Scientist: Which surface of the target does this nanobody cover? The target is an iron dependent repressor DNA binding domain protein from Bacillota.

Its sequence is: MQESGEMYLETILVLKNNNEFVRSIDVAKHLGFSKPSVSRGVGILKAEGYIVIDDNGQINLTDKGNQKAKYIYEKHRILTEFLIKITNVSKEIAEADACKIEHVISDEVFAGIKNYLNEA

The starting nanobody is: QLQLVESGGGLVQPGGSLRLSCEASGSFTFGVDYAWYRQAPGKQRELVAWITFIGRTKYADSVKGRFTISRDNAKNTVYLQMNSLRPEDTAIYYCAAHFDFYYISTLHWGKGTPVTVSS

Backbone model:
Amino acid sequence: MQESGEMYLETILVLKNNNEFVRSIDVAKHLGFSKPSVSRGVGILKAEGYIVIDDNGQINLTDKGNQKAKYIYEKHRILTEFLIKITNVSKEIAEADACKIEHVISDEVFAGIKNYLNEA
Amino acid sequence: QLQLVESGGGLVQPGGSLRLSCEASGSFTFGVDYAWYRQAPGKQRELVAWITFIGRTKYADSVKGRFTISRDNAKNTVYLQMNSLRPEDTAIYYCAAHFDFYYISTLHWGKGTPVTVSS
């Protein structure tokens, strides 16, 4: 899954947690992306089995999608906490950089960071 | 949706102890911070204790040294051990889960469990 697809999937999880109805336009508004770009990305997520879309345009996560989205969100939270701890930067700066890192970091490095934080 | 169910409240004498539990369930129970809040009649709801996803804690000054928050991620349960209870600890205690993502920061609330400290 490409970095943009992970961002869409994570955003769908977040929006579903706060709202019962989530459509592609809601994802576009949250991310500040064009509706056509988001519609294409959502279509790819559907084709790859991460989401389903009902007749009203309501997006729902599949079990595969939910597991993936939760893992991406976990990386977001753990990397944000890690960056704050080691650099003492603001949460805003740490979260922005964590968002960039979370899609490209190896599973092995992430597991190491998570273990470091649990032992500290 | 995320559901939070508190238990363990009750009537206790000053100096006594209680342990509150909060079980989280639903489709999104991991990667969140948990907190205990309390609200006495006629007062604003106030933070009592906070625990991050990684287990870092923060306490209100009024409860430091007496209360301990902890979490069991395998059971999706957060606890509040309350020792040396005082009458001013009397309140409804609410479990909360903090979901934080970019510009979205929300608290999901339990229904509350009452705690009364009186002789």

Colleague: It covers a mostly helical face, where the target's Tyr73 lies among charged and polar side chains. All structures and binding outcomes here are computed, with none measured. Numbering runs sequentially along each chain rather than by an antibody scheme, and the parent means the best design so far.

Scientist: Is predicted binding gained or reduced with T52K+F101I+H108L?

Colleague: Reduced. In the parent, CDR3's Phe101 rests against the target's Glu10, Val14, Tyr73 and His76, while binder Thr52 and His108 make little contact. Losing the ring is a plausible cause, but three residues change together and the design cannot be placed reliably. The parent stays.

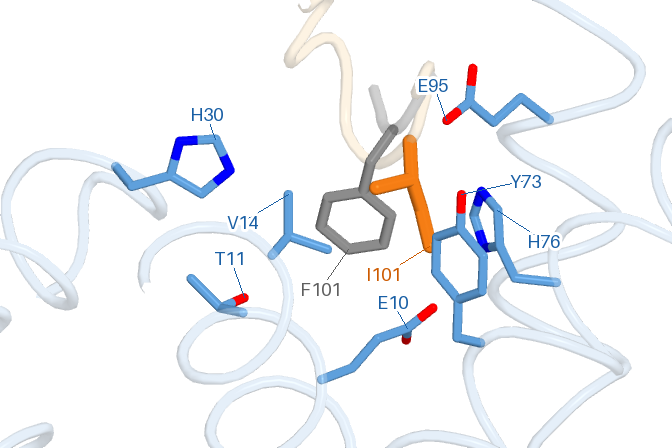
F101I near target Glu10, Val14, Tyr73 and His76, with the old side chain gray, the new one orange and target residues blue. Here and below, any dashes link polar atoms that lie close in one sampled model; the discussion ignores those that don't recur across predictions.

Scientist: Would you expect F101Y to help the binder engage the target?

Colleague: Yes, it should help. Tyrosine keeps the ring's packing, and its hydroxyl allows a hydrogen bond to target Glu10. That probably explains the gain, even though binder Ile54 loses touch with target Leu117. This design becomes the parent.

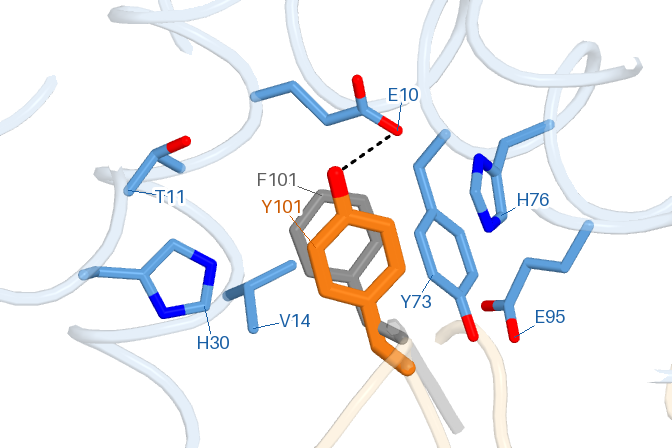
F101Y among target Glu10, Val14, Tyr73 and His76.

Scientist: Give a verdict on F28I+D100S: tighter, looser or the same?

Colleague: About the same, as modelled. In CDR1, Ile28 retains contact with target Leu13 and Asn17 and adds Tyr73. In CDR3, Ser100 trades a salt bridge to target Lys91 for a hydrogen bond, and its backbone bonds to Tyr73. The exchanges seem to balance, so the parent is kept.

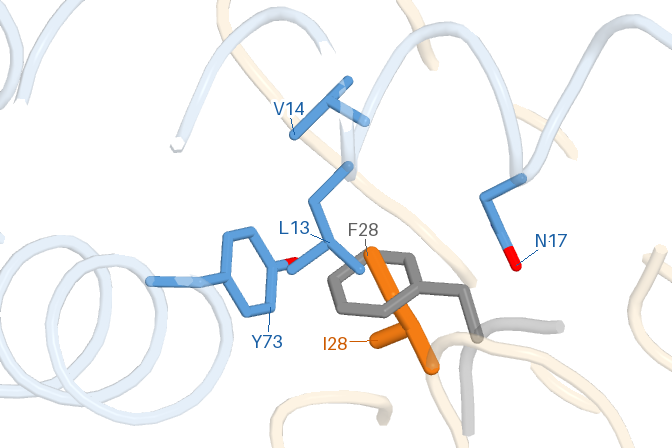
F28I beside target Leu13, Asn17 and Tyr73, with the old binder overlaid on the new pose.

Scientist: Tell me whether F30S+F53I+I104L gains or loses affinity.

Colleague: Neither; predicted affinity is about unchanged. Binder Ser30 gives up the ring's contacts with target Lys70 and Tyr73. In CDR2, Ile53 lies against target Arg77, Ile78 and Glu81, while CDR3's Leu104 still meets target His30. Neither ring appears essential, though gains could mask losses. Nothing carries forward.

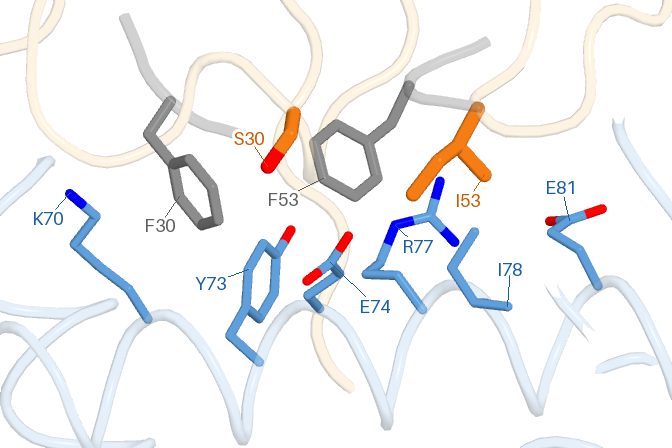
F53I and F30S along target Lys70, Tyr73, Arg77 and Ile78.

Scientist: In short, what is the expected effect of I54V+Y102L?

Colleague: It is expected to enhance binding. CDR2's Val54 keeps target Ile78 but drops Glu81. CDR3's Leu102 leaves target Cys99 while preserving the packing against His76 and Glu95 and the backbone hydrogen bond to Glu95. Smaller side chains seem sufficient, although these contacts don't explain the improvement. Both substitutions carry forward.

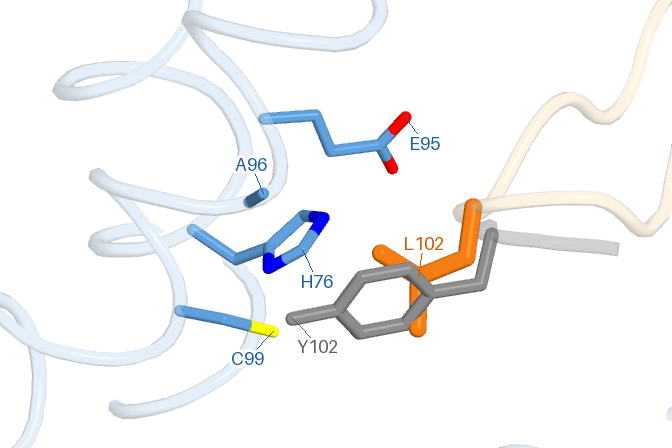
Y102L beside target His76, Glu95 and Cys99.

Scientist: Is binding gained or reduced with G31Y+R56I?

Colleague: Greatly reduced, in the prediction. The parent's Gly31, in CDR1, makes backbone hydrogen bonds to target Tyr73 and Arg77. Its Arg56, in CDR2, forms a salt bridge with target Glu81 and bonds to the backbone of Leu117. Isoleucine's side chain can do neither, and tyrosine may crowd CDR1, but no dependable structure emerges and the effects cannot be separated. The parent stands.

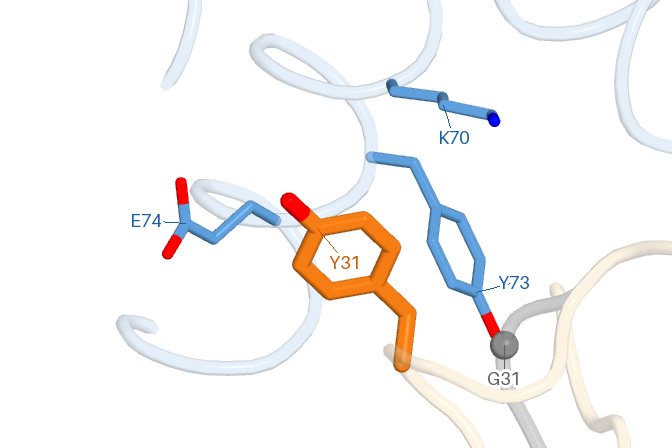
G31Y near target Lys70, Tyr73 and Glu74.

Scientist: Would you expect V54F+R56H+F99Q to help engagement?

Colleague: No, it should hinder it severely. The design enlarges the side chain facing target Ile78, removes the arginine paired with Glu81, and puts a polar amide where a CDR3 ring meets Tyr73. Any of these could hurt, and the new arrangement is too uncertain to say which. None is kept.

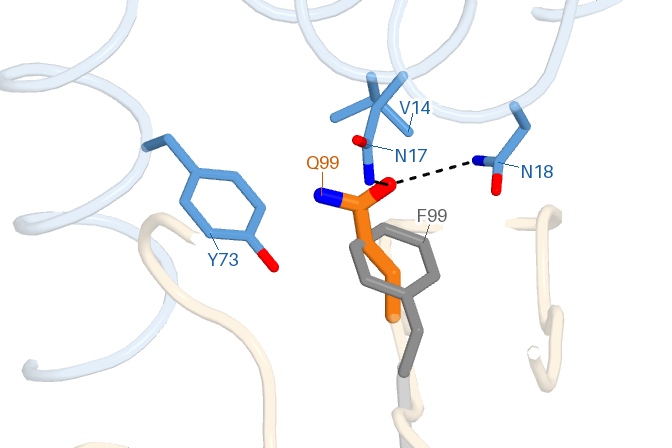
F99Q near target Val14, Asn17, Asn18 and Tyr73.

Scientist: What is the verdict on G31W?

Colleague: Looser predicted binding. Tryptophan spreads across target Leu13, Ala69, Lys70 and Tyr73, but glycine's backbone hydrogen bonds to Tyr73 and Arg77 disappear, and binder Phe30 comes off Tyr73. The added packing apparently fails to repay those losses, so the parent stays.

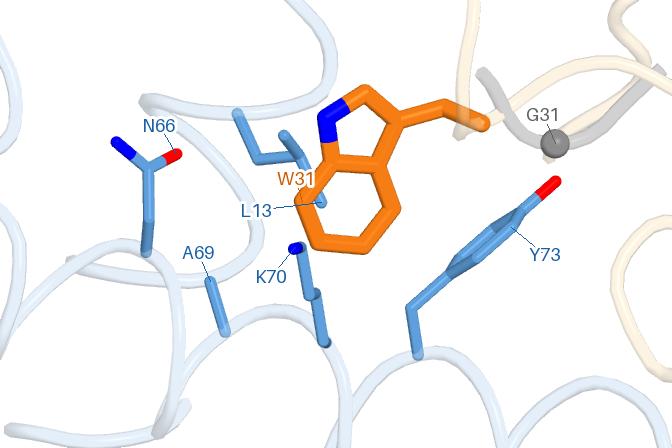
G31W against target Leu13, Ala69, Lys70 and Tyr73.

Scientist: Does D33E+F99L gain or lose affinity?

Colleague: It is predicted to lose affinity. CDR1's Glu33 preserves the salt bridge to target Arg77, but the longer side chain brings its negative charge near target Glu81. Binder Leu99 keeps target Tyr73 and adds Asn17. Repulsion is a reasonable suspect, though neither substitution is isolated. Both are dropped.

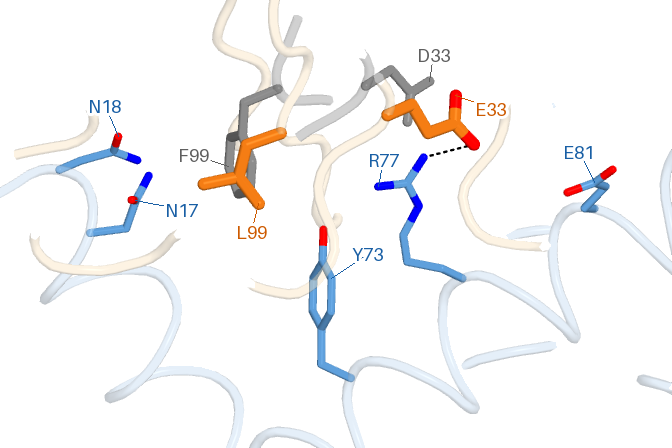
F99L and D33E with target Asn17, Tyr73, Arg77 and Glu81.

Scientist: Briefly, what should D33R+F99L do to binding?

Colleague: It is expected to diminish it sharply. There is no trustworthy placement, but arginine would put a positive charge where the binder's aspartate pairs with target Arg77. The previous design shares F99L and suffers less, which points to the charge reversal. The parent is unchanged.

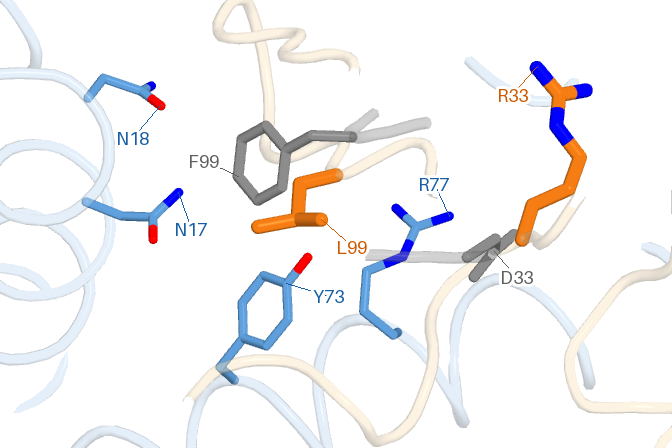
F99L and D33R with target Asn17, Tyr73 and Arg77.

Scientist: Is binding gained or reduced with F28I+G31L+D100S?

Colleague: Gained, by prediction. Binder Leu31 settles against target Tyr73 and Glu74 and, unlike tryptophan, keeps the backbone hydrogen bond to Arg77. Binder Ile28 meets target Leu13 and Tyr73, and Ser100 bonds to target Tyr73 and Lys91 while removing a negative charge near Glu95. F28I+D100S makes little difference on an earlier parent, so leucine probably matters, though it never appears alone. All three carry forward.

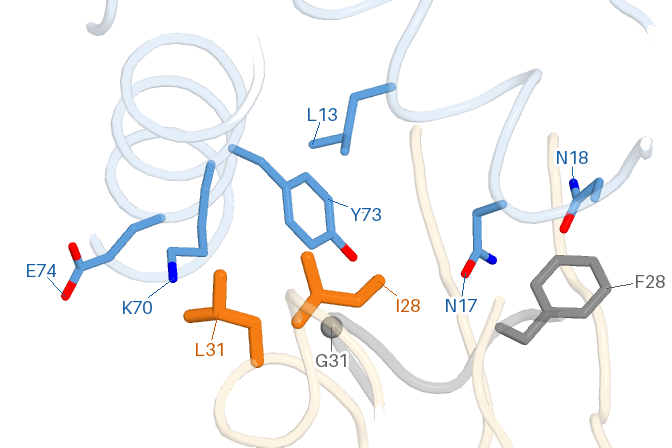
G31L and F28I beside target Leu13, Asn17, Tyr73 and Glu74.

Scientist: Would you expect F99T to help?

Colleague: No, it should strongly hinder engagement. The parent's Phe99 spans target Val14, Asn17 and Tyr73, whereas threonine only grazes Asn17, Asn18 and Tyr73. It is probably too small and polar for this spot, even with binder Ile104 picking up target Val14 and Leu15. The parent stays.

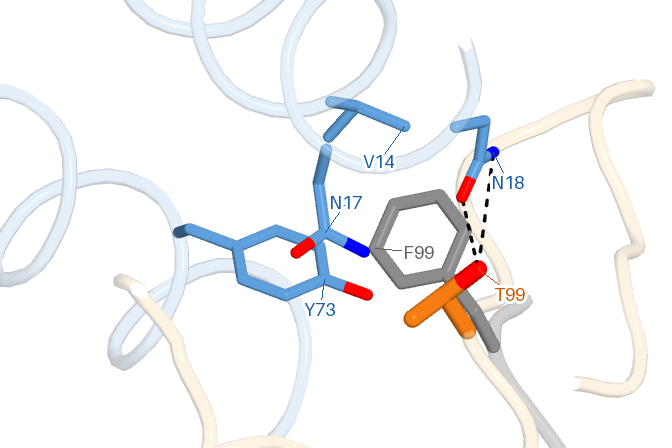
F99T near target Val14, Asn17, Asn18 and Tyr73.

Scientist: Tighter, looser or the same with L31P+Y101F+L102P?

Colleague: Far looser, as computed. Phenylalanine lacks the hydroxyl that bonds to target Glu10. The prolines land where the binder's backbone bonds to target Arg77 and Glu95, and their rigid rings may distort both loops. With no reliable model of the complex, the cause stays open. The design is set aside.

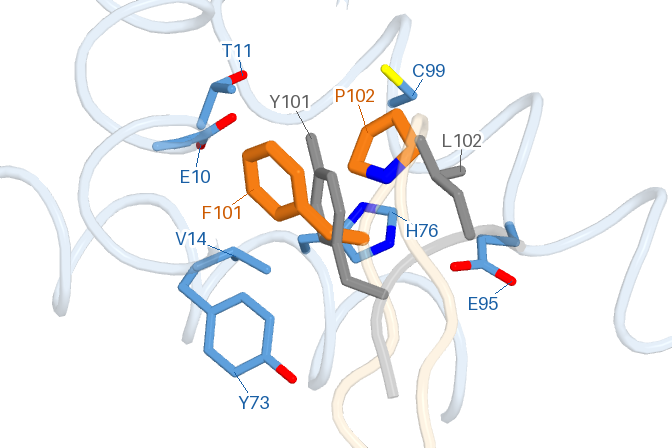
Y101F and L102P near target Glu10, Tyr73, His76 and Glu95.

Scientist: Tell me whether F99W+Y103L gains or loses affinity.

Colleague: It loses predicted affinity. Binder Trp99 gains a hydrogen bond to target Asn18 but leaves Val14 and Tyr73. Also in CDR3, Leu103 forfeits tyrosine's packing and hydrogen bond with target His30, finding no lasting replacement. Either substitution could be responsible, and neither is kept.

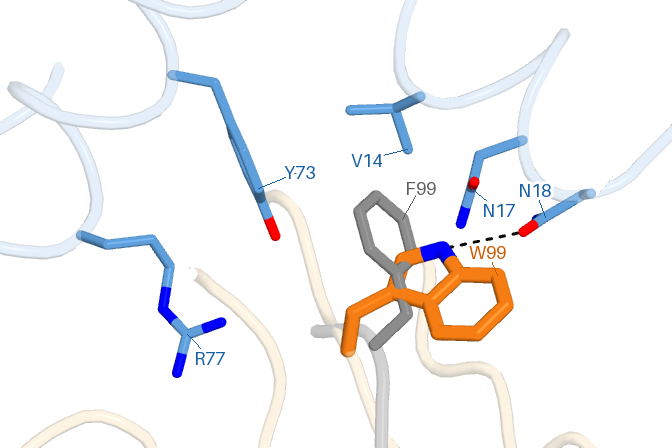
F99W near target Val14, Asn17, Asn18 and Tyr73.

Scientist: What is the expected effect of F99I?

Colleague: It is expected to enhance binding. Isoleucine leaves target Val14 and Tyr73 and sits against Asn17 and Asn18. The binder's framework residues Gln1 and Leu2 now make backbone-to-backbone hydrogen bonds with target Lys16 and Asn17, while binder His108 loses its bond to Asn17. A compact hydrophobic side chain may let the N-terminus approach. This substitution is kept.

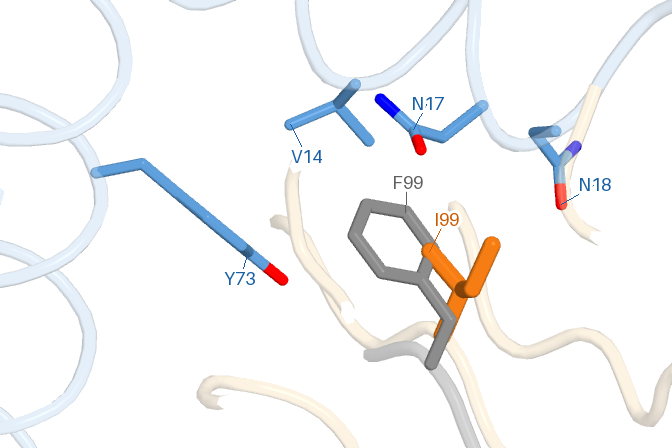
F99I near target Val14, Asn17, Asn18 and Tyr73.

Scientist: Is binding gained or reduced with S100M+L102Y?

Colleague: Reduced, as modelled. Binder Met100 retains the backbone bond to target Tyr73 but merely touches Lys91, where serine forms a hydrogen bond. Binder Tyr102 regains target Cys99 and keeps its backbone bond to Glu95, though it no longer packs there. This fits a preference for serine and leucine without separating them. The parent stays.

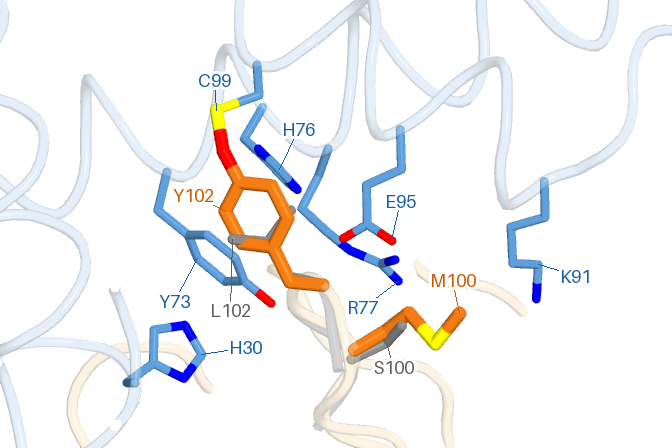
L102Y and S100M with target Tyr73, His76, Lys91, Glu95 and Cys99.

Scientist: Which design is best overall?

Colleague: The one carrying F28I+G31L+I54V+F99I+D100S+F101Y+Y102L. It is predicted to bind far better than the starting nanobody, with a confidently modelled interface.

Its sequence is: QLQLVESGGGLVQPGGSLRLSCEASGSITFLVDYAWYRQAPGKQRELVAWITFVGRTKYADSVKGRFTISRDNAKNTVYLQMNSLRPEDTAIYYCAAHISYLYISTLHWGKGTPVTVSS

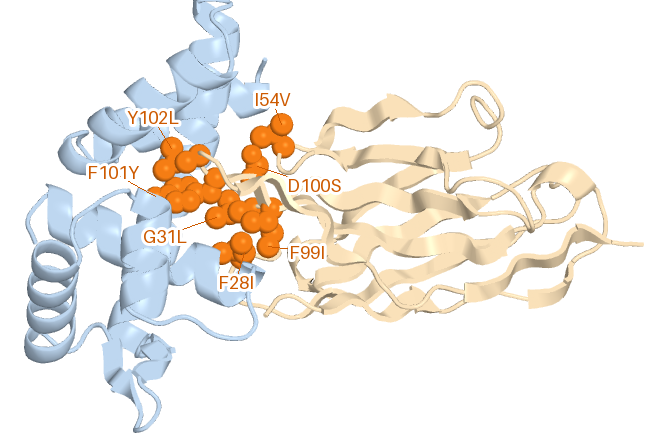
The whole final complex, with the target pale blue, the binder pale orange and side chains that differ from the start as orange spheres.

Scientist: What does this target want from a binder?

Colleague: The predictions favor moderate hydrophobic side chains among well-placed polar contacts. In CDR3, the clearest preferences are Tyr101, which packs by target Tyr73 and His76 and bonds to Glu10, and Ile99, against target Asn17 and Asn18. Binder Ser100, bonded to target Lys91, and Leu102, by target His76 and Glu95, have support only in combinations.

In CDR1, again from combinations, they favor Leu31 against target Tyr73 with its backbone bond to Arg77 intact, and Asp33 paired with that same arginine. Binder positions 28 and 53 seem to accept either phenylalanine or isoleucine.

They argue against tryptophan at binder position 31, threonine at 99 and a positive charge at 33. Less certainly, they also disfavor lengthening the binder's Asp33, replacing its Arg56 or Tyr103, and putting proline where its backbone bonds to the target.